# Side-chain swaps in a nanobody against 4a-hydroxytetrahydrobiopterin dehydratase

The target was a bacterial 4a-hydroxytetrahydrobiopterin dehydratase.

Target sequence: MKLTTEQIDQHLATLANGWKLNGHGHLYKEFTFDNFLDPLAFANKVAPIAEEMQHHPDLTISWGKFSVEIWTHDQNGITEKDFKLANQIEAI

Starting nanobody, numbered sequentially along the chain: QVQLQESGGGLVQAGGSLRLSCAASGTEGLRYTMGWYRQAPGKEREFVAAIGRAGATDYADSVKGRFTISRDNAKNTVYLQMNSLKPEDTAVYYCAVRSYSEESLYPTTYWGQGTQVTVSS

Here is the predicted structure of the unmutated complex.
């Protein structure tokens, strides 16, 4: 179920630091590392979580950075499933 | 139960350095991050830094470049190296474990007792 702006703000307030809506209205965070291999390894830990949930984010890996973008395509917006995935990523 | 023991606080002059430590126990089987928060008199507790078990770090903008969080997995201990300290860094620093479950949107946060950091001008 697509969340209202107020509901999104309430959920964002409970997430770890750094989560926000990006310019497309999608849930977004950049995770910082000090090399290239660790963000790649981090992405490989995200993959099975996303597959089990059948909810697949966009992932970007660069030197020192892993970025994740999460939204619900068939709702064209943000749902609680997006926040559940964000929290599971934080638990890696 | 999760237990946290902080150490390393104290009094330091502006421009100086301190290193905080936090040893965690009771975390077996949990999925969690560890981090530091701080609370100055009359202010709300605010995020300082966090580190995940896989090594991802996050910092508040106010401490980036000055503070470094690190983790010793063998000792289940996190450290906060605080350099270039300023009077506005004066606060009680709390270690935190944030534990996540598949059933909840919200993590459970466990707090240490806090350690005082005082930066004199």
């Amino acid at each position: 179920m697509k969340l209202t702006t107020e509901q999104i703000d309430q959920h964002l307030a409970t997430l770890a630091n750094g989560w926000k809506l990006n310019g497309h209205g999608h849930l977004y965070k950049e995770f910082t590392f000090d090399n290239f291999l660790d963000p790649l390894a981090f992405a490989n830990k995200v993959a099975p979580i996303a597959e089990e949930m059948q909810h697949h984010p966009d992932l970007t890996i660069s030197w020192g950075k892993f970025s994740v973008e999460i939204w619900t395509h068939d709702q064209n917006g943000i749902t609680e499933k997006d926040f559940k995935l964000a929290n599971q990523i934080e638990a890696i | 139960q999760v237990q946290l023991q902080e150490s390393g606080g104290g009094l330091v002059q502006a421009g100086g350095s301190l290193r905080l430590s936090c040893a965690a126990s009771g975390t077996e089987g949990l999925r969690y991050t560890m981090g530091w928060y701080r609370q100055a008199p009359g202010k709300e507790r605010e995020f300082v830094a966090a580190i995940g078990r896989a090594g991802a770090t996050d910092y508040a903008d106010s401490v980036k470049g000055r503070f470094t969080i690190s983790r010793d997995n063998a000792k289940n201990t996190v450290y906060l190296q605080m350099n270039s300290l300023k009077p506005e860094d004066t606060a009680v620093y709390y270690c935190a474990v944030r534990s996540y479950s598949e059933e909840s949107l919200y993590p459970t946060t466990y707090w240490g007792q806090g350690t005082q950091v005082t930066v004199s001008s």

All structures and changes in binding described here were predicted by computation, not measured.

## Trial 1

D58Q, in the nanobody's CDR2, left predicted binding about unchanged. The aspartate had made a salt bridge with target K29 and a hydrogen bond to target N17, whereas the neutral glutamine merely rested against N17. Losing both polar links cost surprisingly little, and the starting design remained the template on which swaps were made.

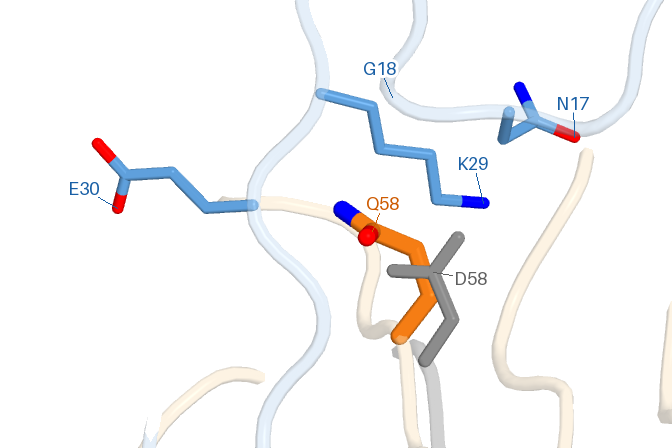
D58Q near target N17, G18, K29 and E30, with the old side chain gray, the new one orange and the target blue. The close-ups each come from a single predicted structure, whose polar contacts are dashed; the discussion ignores those that don't recur across predictions.

## Trial 2

D58N also ranked level with the template and was not kept. Asparagine, close to aspartate in shape but uncharged, lay against target K29 without the salt bridge or the bond to N17. The charge appeared dispensable in this setting.

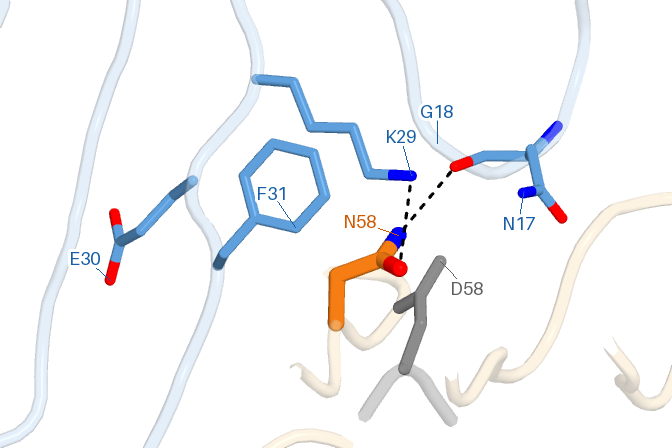
D58N with target N17, G18, K29, E30 and F31.

## Trial 3

A56G, also in CDR2, made the nanobody less likely to bind, by the model, and was dropped. The alanine methyl had sat against target F31 and F33. With glycine the complex could not be placed reliably, so any structural explanation is uncertain.

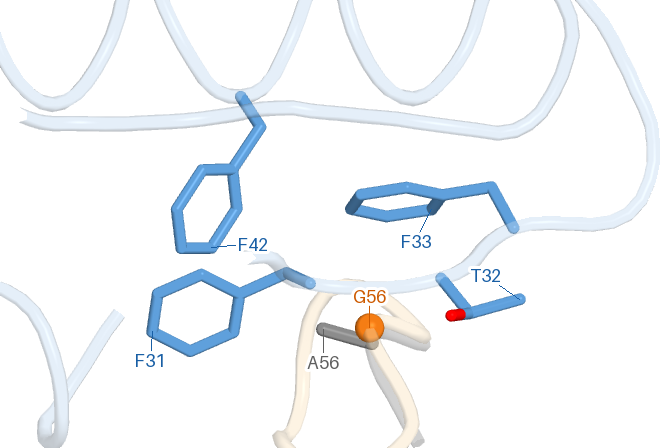
A56G with target F31, T32, F33 and F42.

## Trial 4

Y59S made no real difference to the ranking, and the template stood. Tyrosine and serine alike only grazed target N17, suggesting that the ring at this CDR2 position contributed little.

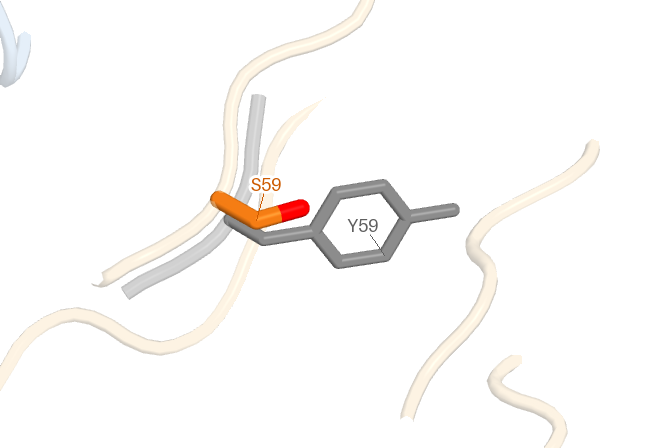
Y59S, with no target residue near enough to show.

## Trial 5

Y106T, in CDR3, was predicted to boost binding greatly and became the template. The tyrosine had leaned on T14 in a target helix, and the smaller threonine only brushed it. Elsewhere, binder R31 lost its bond to the backbone of target Q88, and binder A54 its contact with I92. These losses do not explain the gain, though the bulky ring may have hindered the loop from settling.

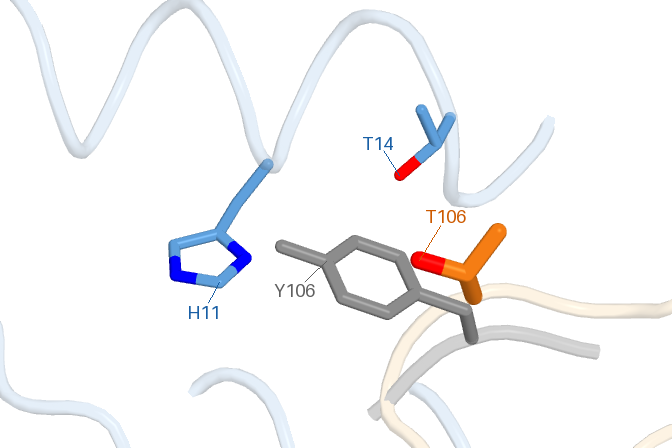
Y106T beside target H11 and T14.

## Trial 6

D58Q, now on the Y106T template, ranked worse and was discarded. Once more the bond to target N17 and the salt bridge with K29 gave way to simple contact with N17. Similar losses had been tolerated in trial 1, so their cost seemed to depend on the rest of the binder.

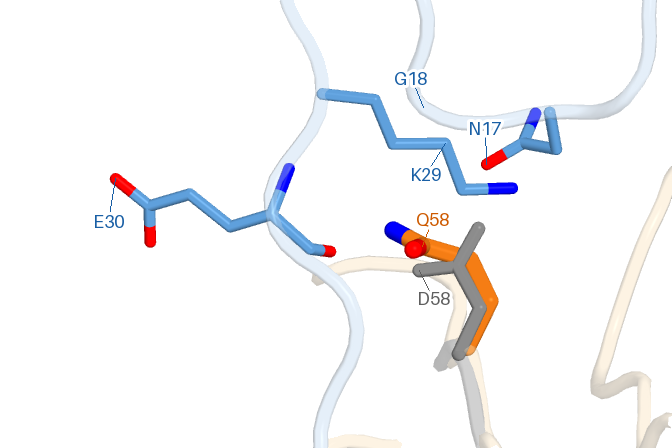
D58Q among target N17, G18, K29 and E30.

## Trial 7

With A54L in CDR2, the design was far less likely to bind, by the model, and the alanine stayed. Leucine retained the contact with target F42 and reached I92 too, but in CDR3 the binder's L105 lost touch with target F83. Although the neighbors were hydrophobic, the larger side chain may have pushed the nanobody out of position.

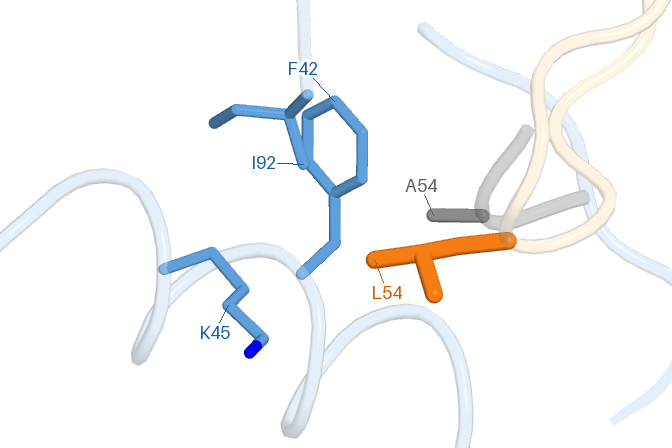
A54L with target F42, K45 and I92.

## Trial 8

T57R ranked better and joined Y106T in the template. This CDR2 residue kept its main-chain hydrogen bond with T32, on a target strand. Threonine's additional bond to the T32 backbone was replaced by arginine lying along that residue, while binder A54 and D58 gained close contact with target K45 and K29, respectively. A positive charge plausibly suited the nearby target D34.

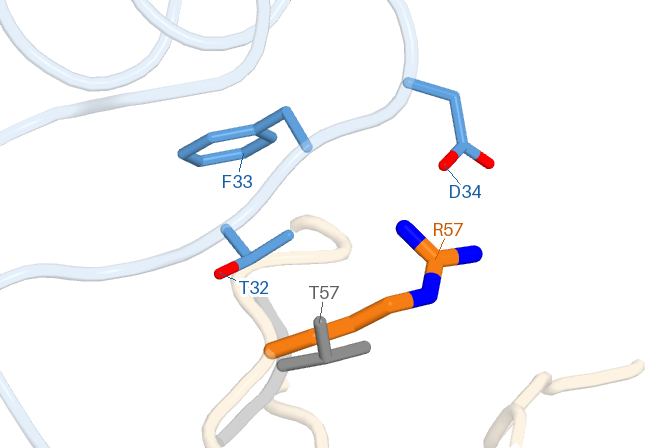
T57R alongside target T32, F33 and D34.

## Trial 9

L105Y, in CDR3, was predicted to diminish binding sharply and was rejected. Leucine had nestled among target H11, F83 and K84. Tyrosine held only K84 of these, though its backbone gained a bond to N87, and binder Y100 lost its bond to the backbone of target L15. The rigid ring probably fitted this helical surface less well than a branched aliphatic chain.

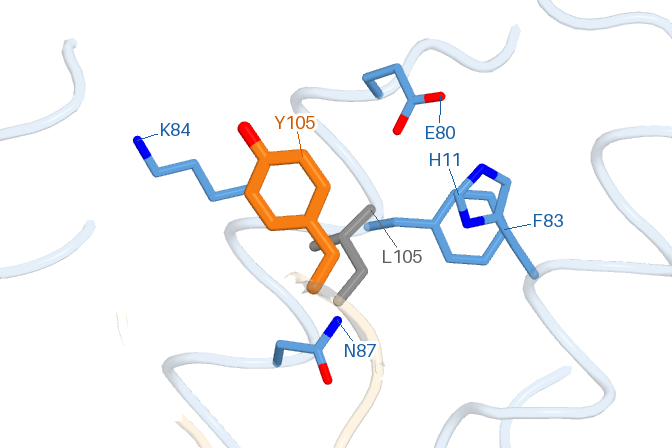
L105Y with target H11, E80, F83, K84 and N87.

## Trial 10

The model judged S101R less likely to bind, so serine remained at this CDR3 position. It had only skimmed target N87, but arginine found no lasting partner at all. Binder L105 gained contacts with target E80 and N87 while Y100 lost its bond to L15, hinting at an unhelpful shift of the loop.

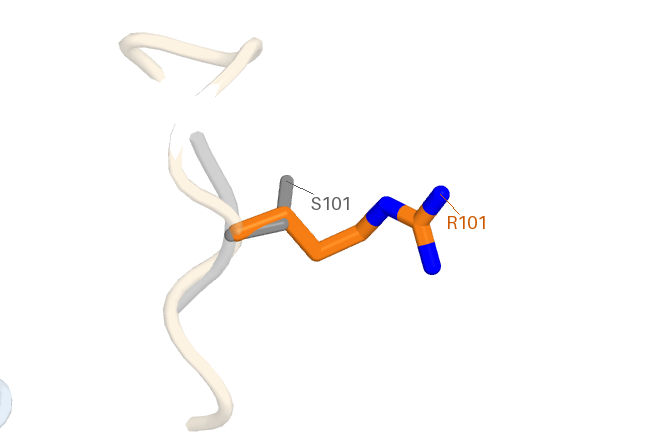
S101R, with no target residue close enough to draw.

## Trial 11

On the template carrying Y106T+T57R, D58N was predicted to boost binding, and it was adopted. Asparagine traded the salt bridge for hydrogen bonds to target K29 and the N17 backbone, as an amide can both accept and donate. Binder T33 and framework Y37 also formed bonds to N17, and T33 met target E90, although the A54 contact with K45 and the Y100 bond to L15 disappeared. The swap had been neutral in trial 2, so this network apparently needed one or both of the intervening changes.

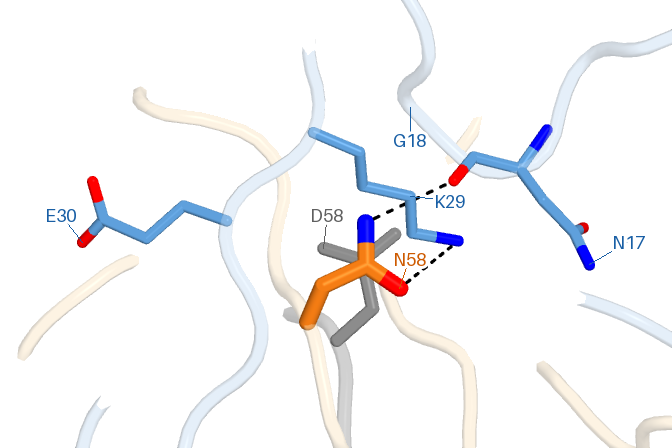
D58N near target N17, G18, K29 and E30.

## Trial 12

R53K ranked worse despite preserving the charge, and was set aside. The CDR2 arginine had donated a hydrogen bond to the backbone of target A91, whereas lysine made only glancing contact with I92. The reach and shape of the guanidinium group probably mattered more than charge alone.

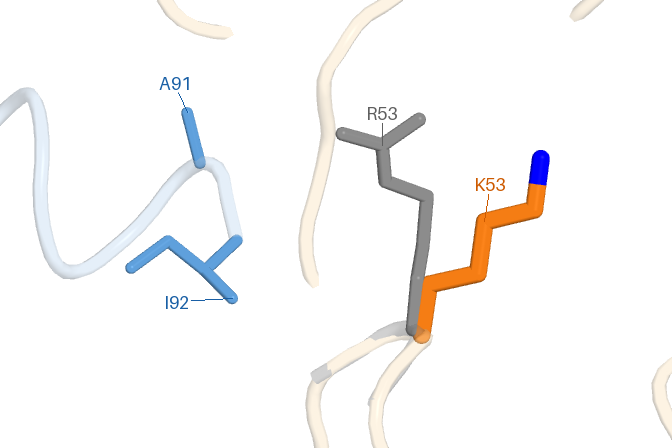
R53K beside target A91 and I92.

## Trial 13

A large drop in predicted binding followed Y100S, leaving the template as it was. This CDR3 tyrosine had covered target N87, E90 and A91 while hydrogen bonding to N17. Serine held none of them, and binder T33 and Y37 lost their bonds to N17 as well. The ring seemed to support the surrounding polar network besides providing contact of its own.

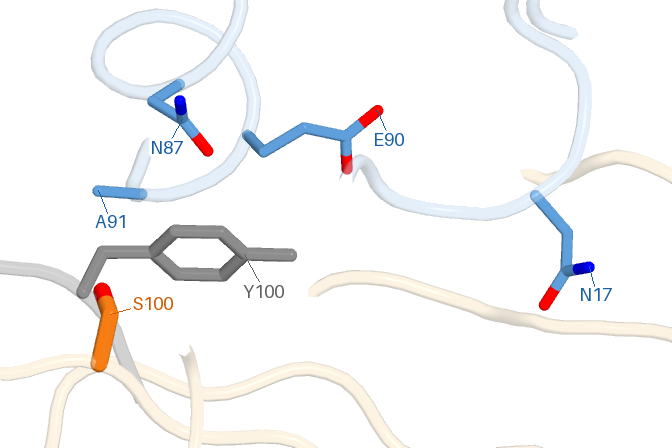
Y100S with target N17, N87, E90 and A91.

## Trial 14

Y32E, in CDR1, was predicted to diminish binding and went no further. Tyrosine had been at the fringe of target E90, and glutamate made no persistent contact. The links from binder T33 to N17 and E90, and from Y37 to the N17 backbone, were lost. Repulsion from E90 or a change in loop shape could account for this.

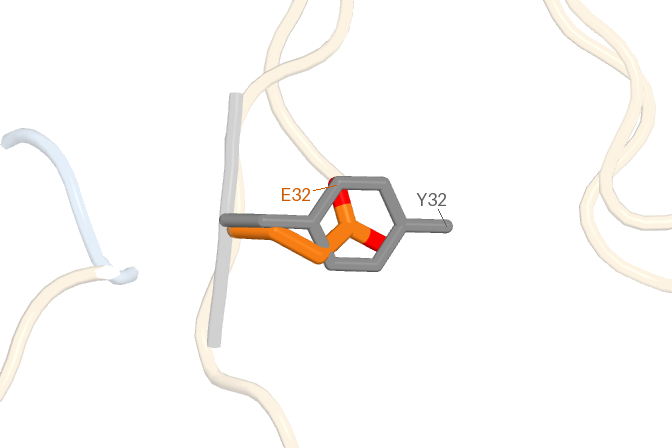
Y32E, shown without target residues because none lay close enough.

## Trial 15

A56G this time ranked on a par with the template, which kept its alanine. Firm contact with target F31, F33 and F42 faded to light contact with F31, T32 and F33. Binder N58 exchanged its bonds to N17 and K29 for one to the backbone of target E30. Unlike in trial 3, the interface seemed able to rearrange around the missing methyl.

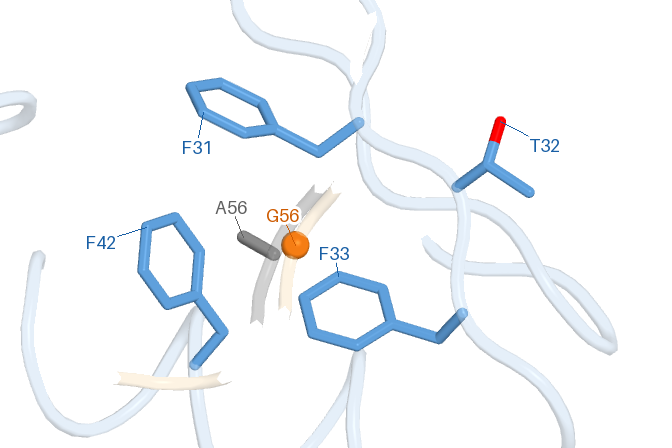
A56G near target F31, T32, F33 and F42.

## Trial 16

R31K, in CDR1, had no appreciable effect on predicted binding and was not carried forward. Lysine stayed against target A91 but lost arginine's hydrogen bond to Q88, suggesting that this bond was of minor importance.

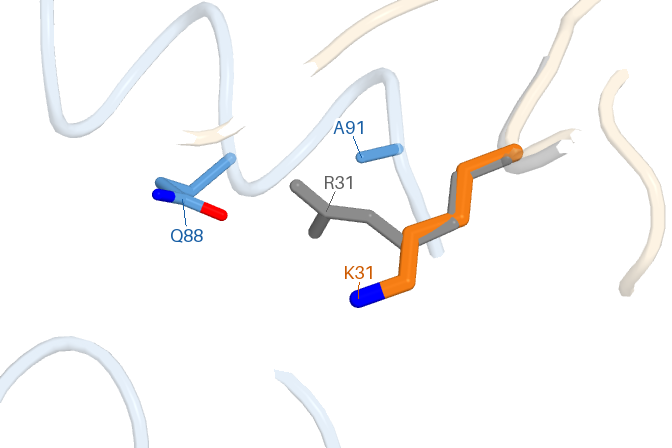
R31K with target Q88 and A91.

## The final design and what the target wants

The best design carried T57R+D58N+Y106T and ranked far better than the start. In its confidently predicted interface, binder R57 formed a salt bridge with target D34.

Final sequence: QVQLQESGGGLVQAGGSLRLSCAASGTEGLRYTMGWYRQAPGKEREFVAAIGRAGARNYADSVKGRFTISRDNAKNTVYLQMNSLKPEDTAVYYCAVRSYSEESLTPTTYWGQGTQVTVSS

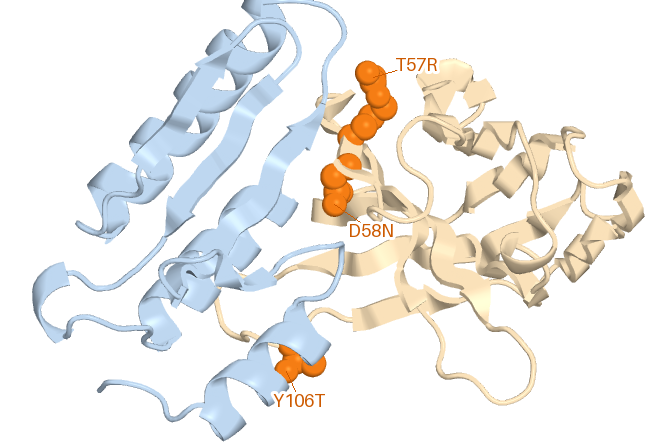
The whole final complex, with the target pale blue, the binder pale orange and the side chains that differ from the start as orange spheres.

The predictions favor a CDR3 with tyrosine at 100, spanning target N17 and the helix bearing N87, E90 and A91, and leucine at 105 against E80, F83 and K84. At 106, beside target T14, they strongly prefer threonine to tyrosine.

In CDR2 they favor small side chains at 54 and 56, facing the target's phenylalanines, with alanine the safer choice at 56. Arginine suits 53, reaching the target A91 backbone, and 57, near D34. With T106 and R57 present, asparagine at 58 is preferred to aspartate, joining binder T33, Y37 and Y100 in hydrogen bonds around target N17. Binder positions 31 and 59 appear more forgiving.

By the model, the main things to avoid are extra bulk at 54, tyrosine at 105 and loss of the ring at 100. Smaller predicted penalties attach to glutamate at 32, lysine at 53, arginine at 101 and, depending on the background, glycine at 56 or glutamine at 58.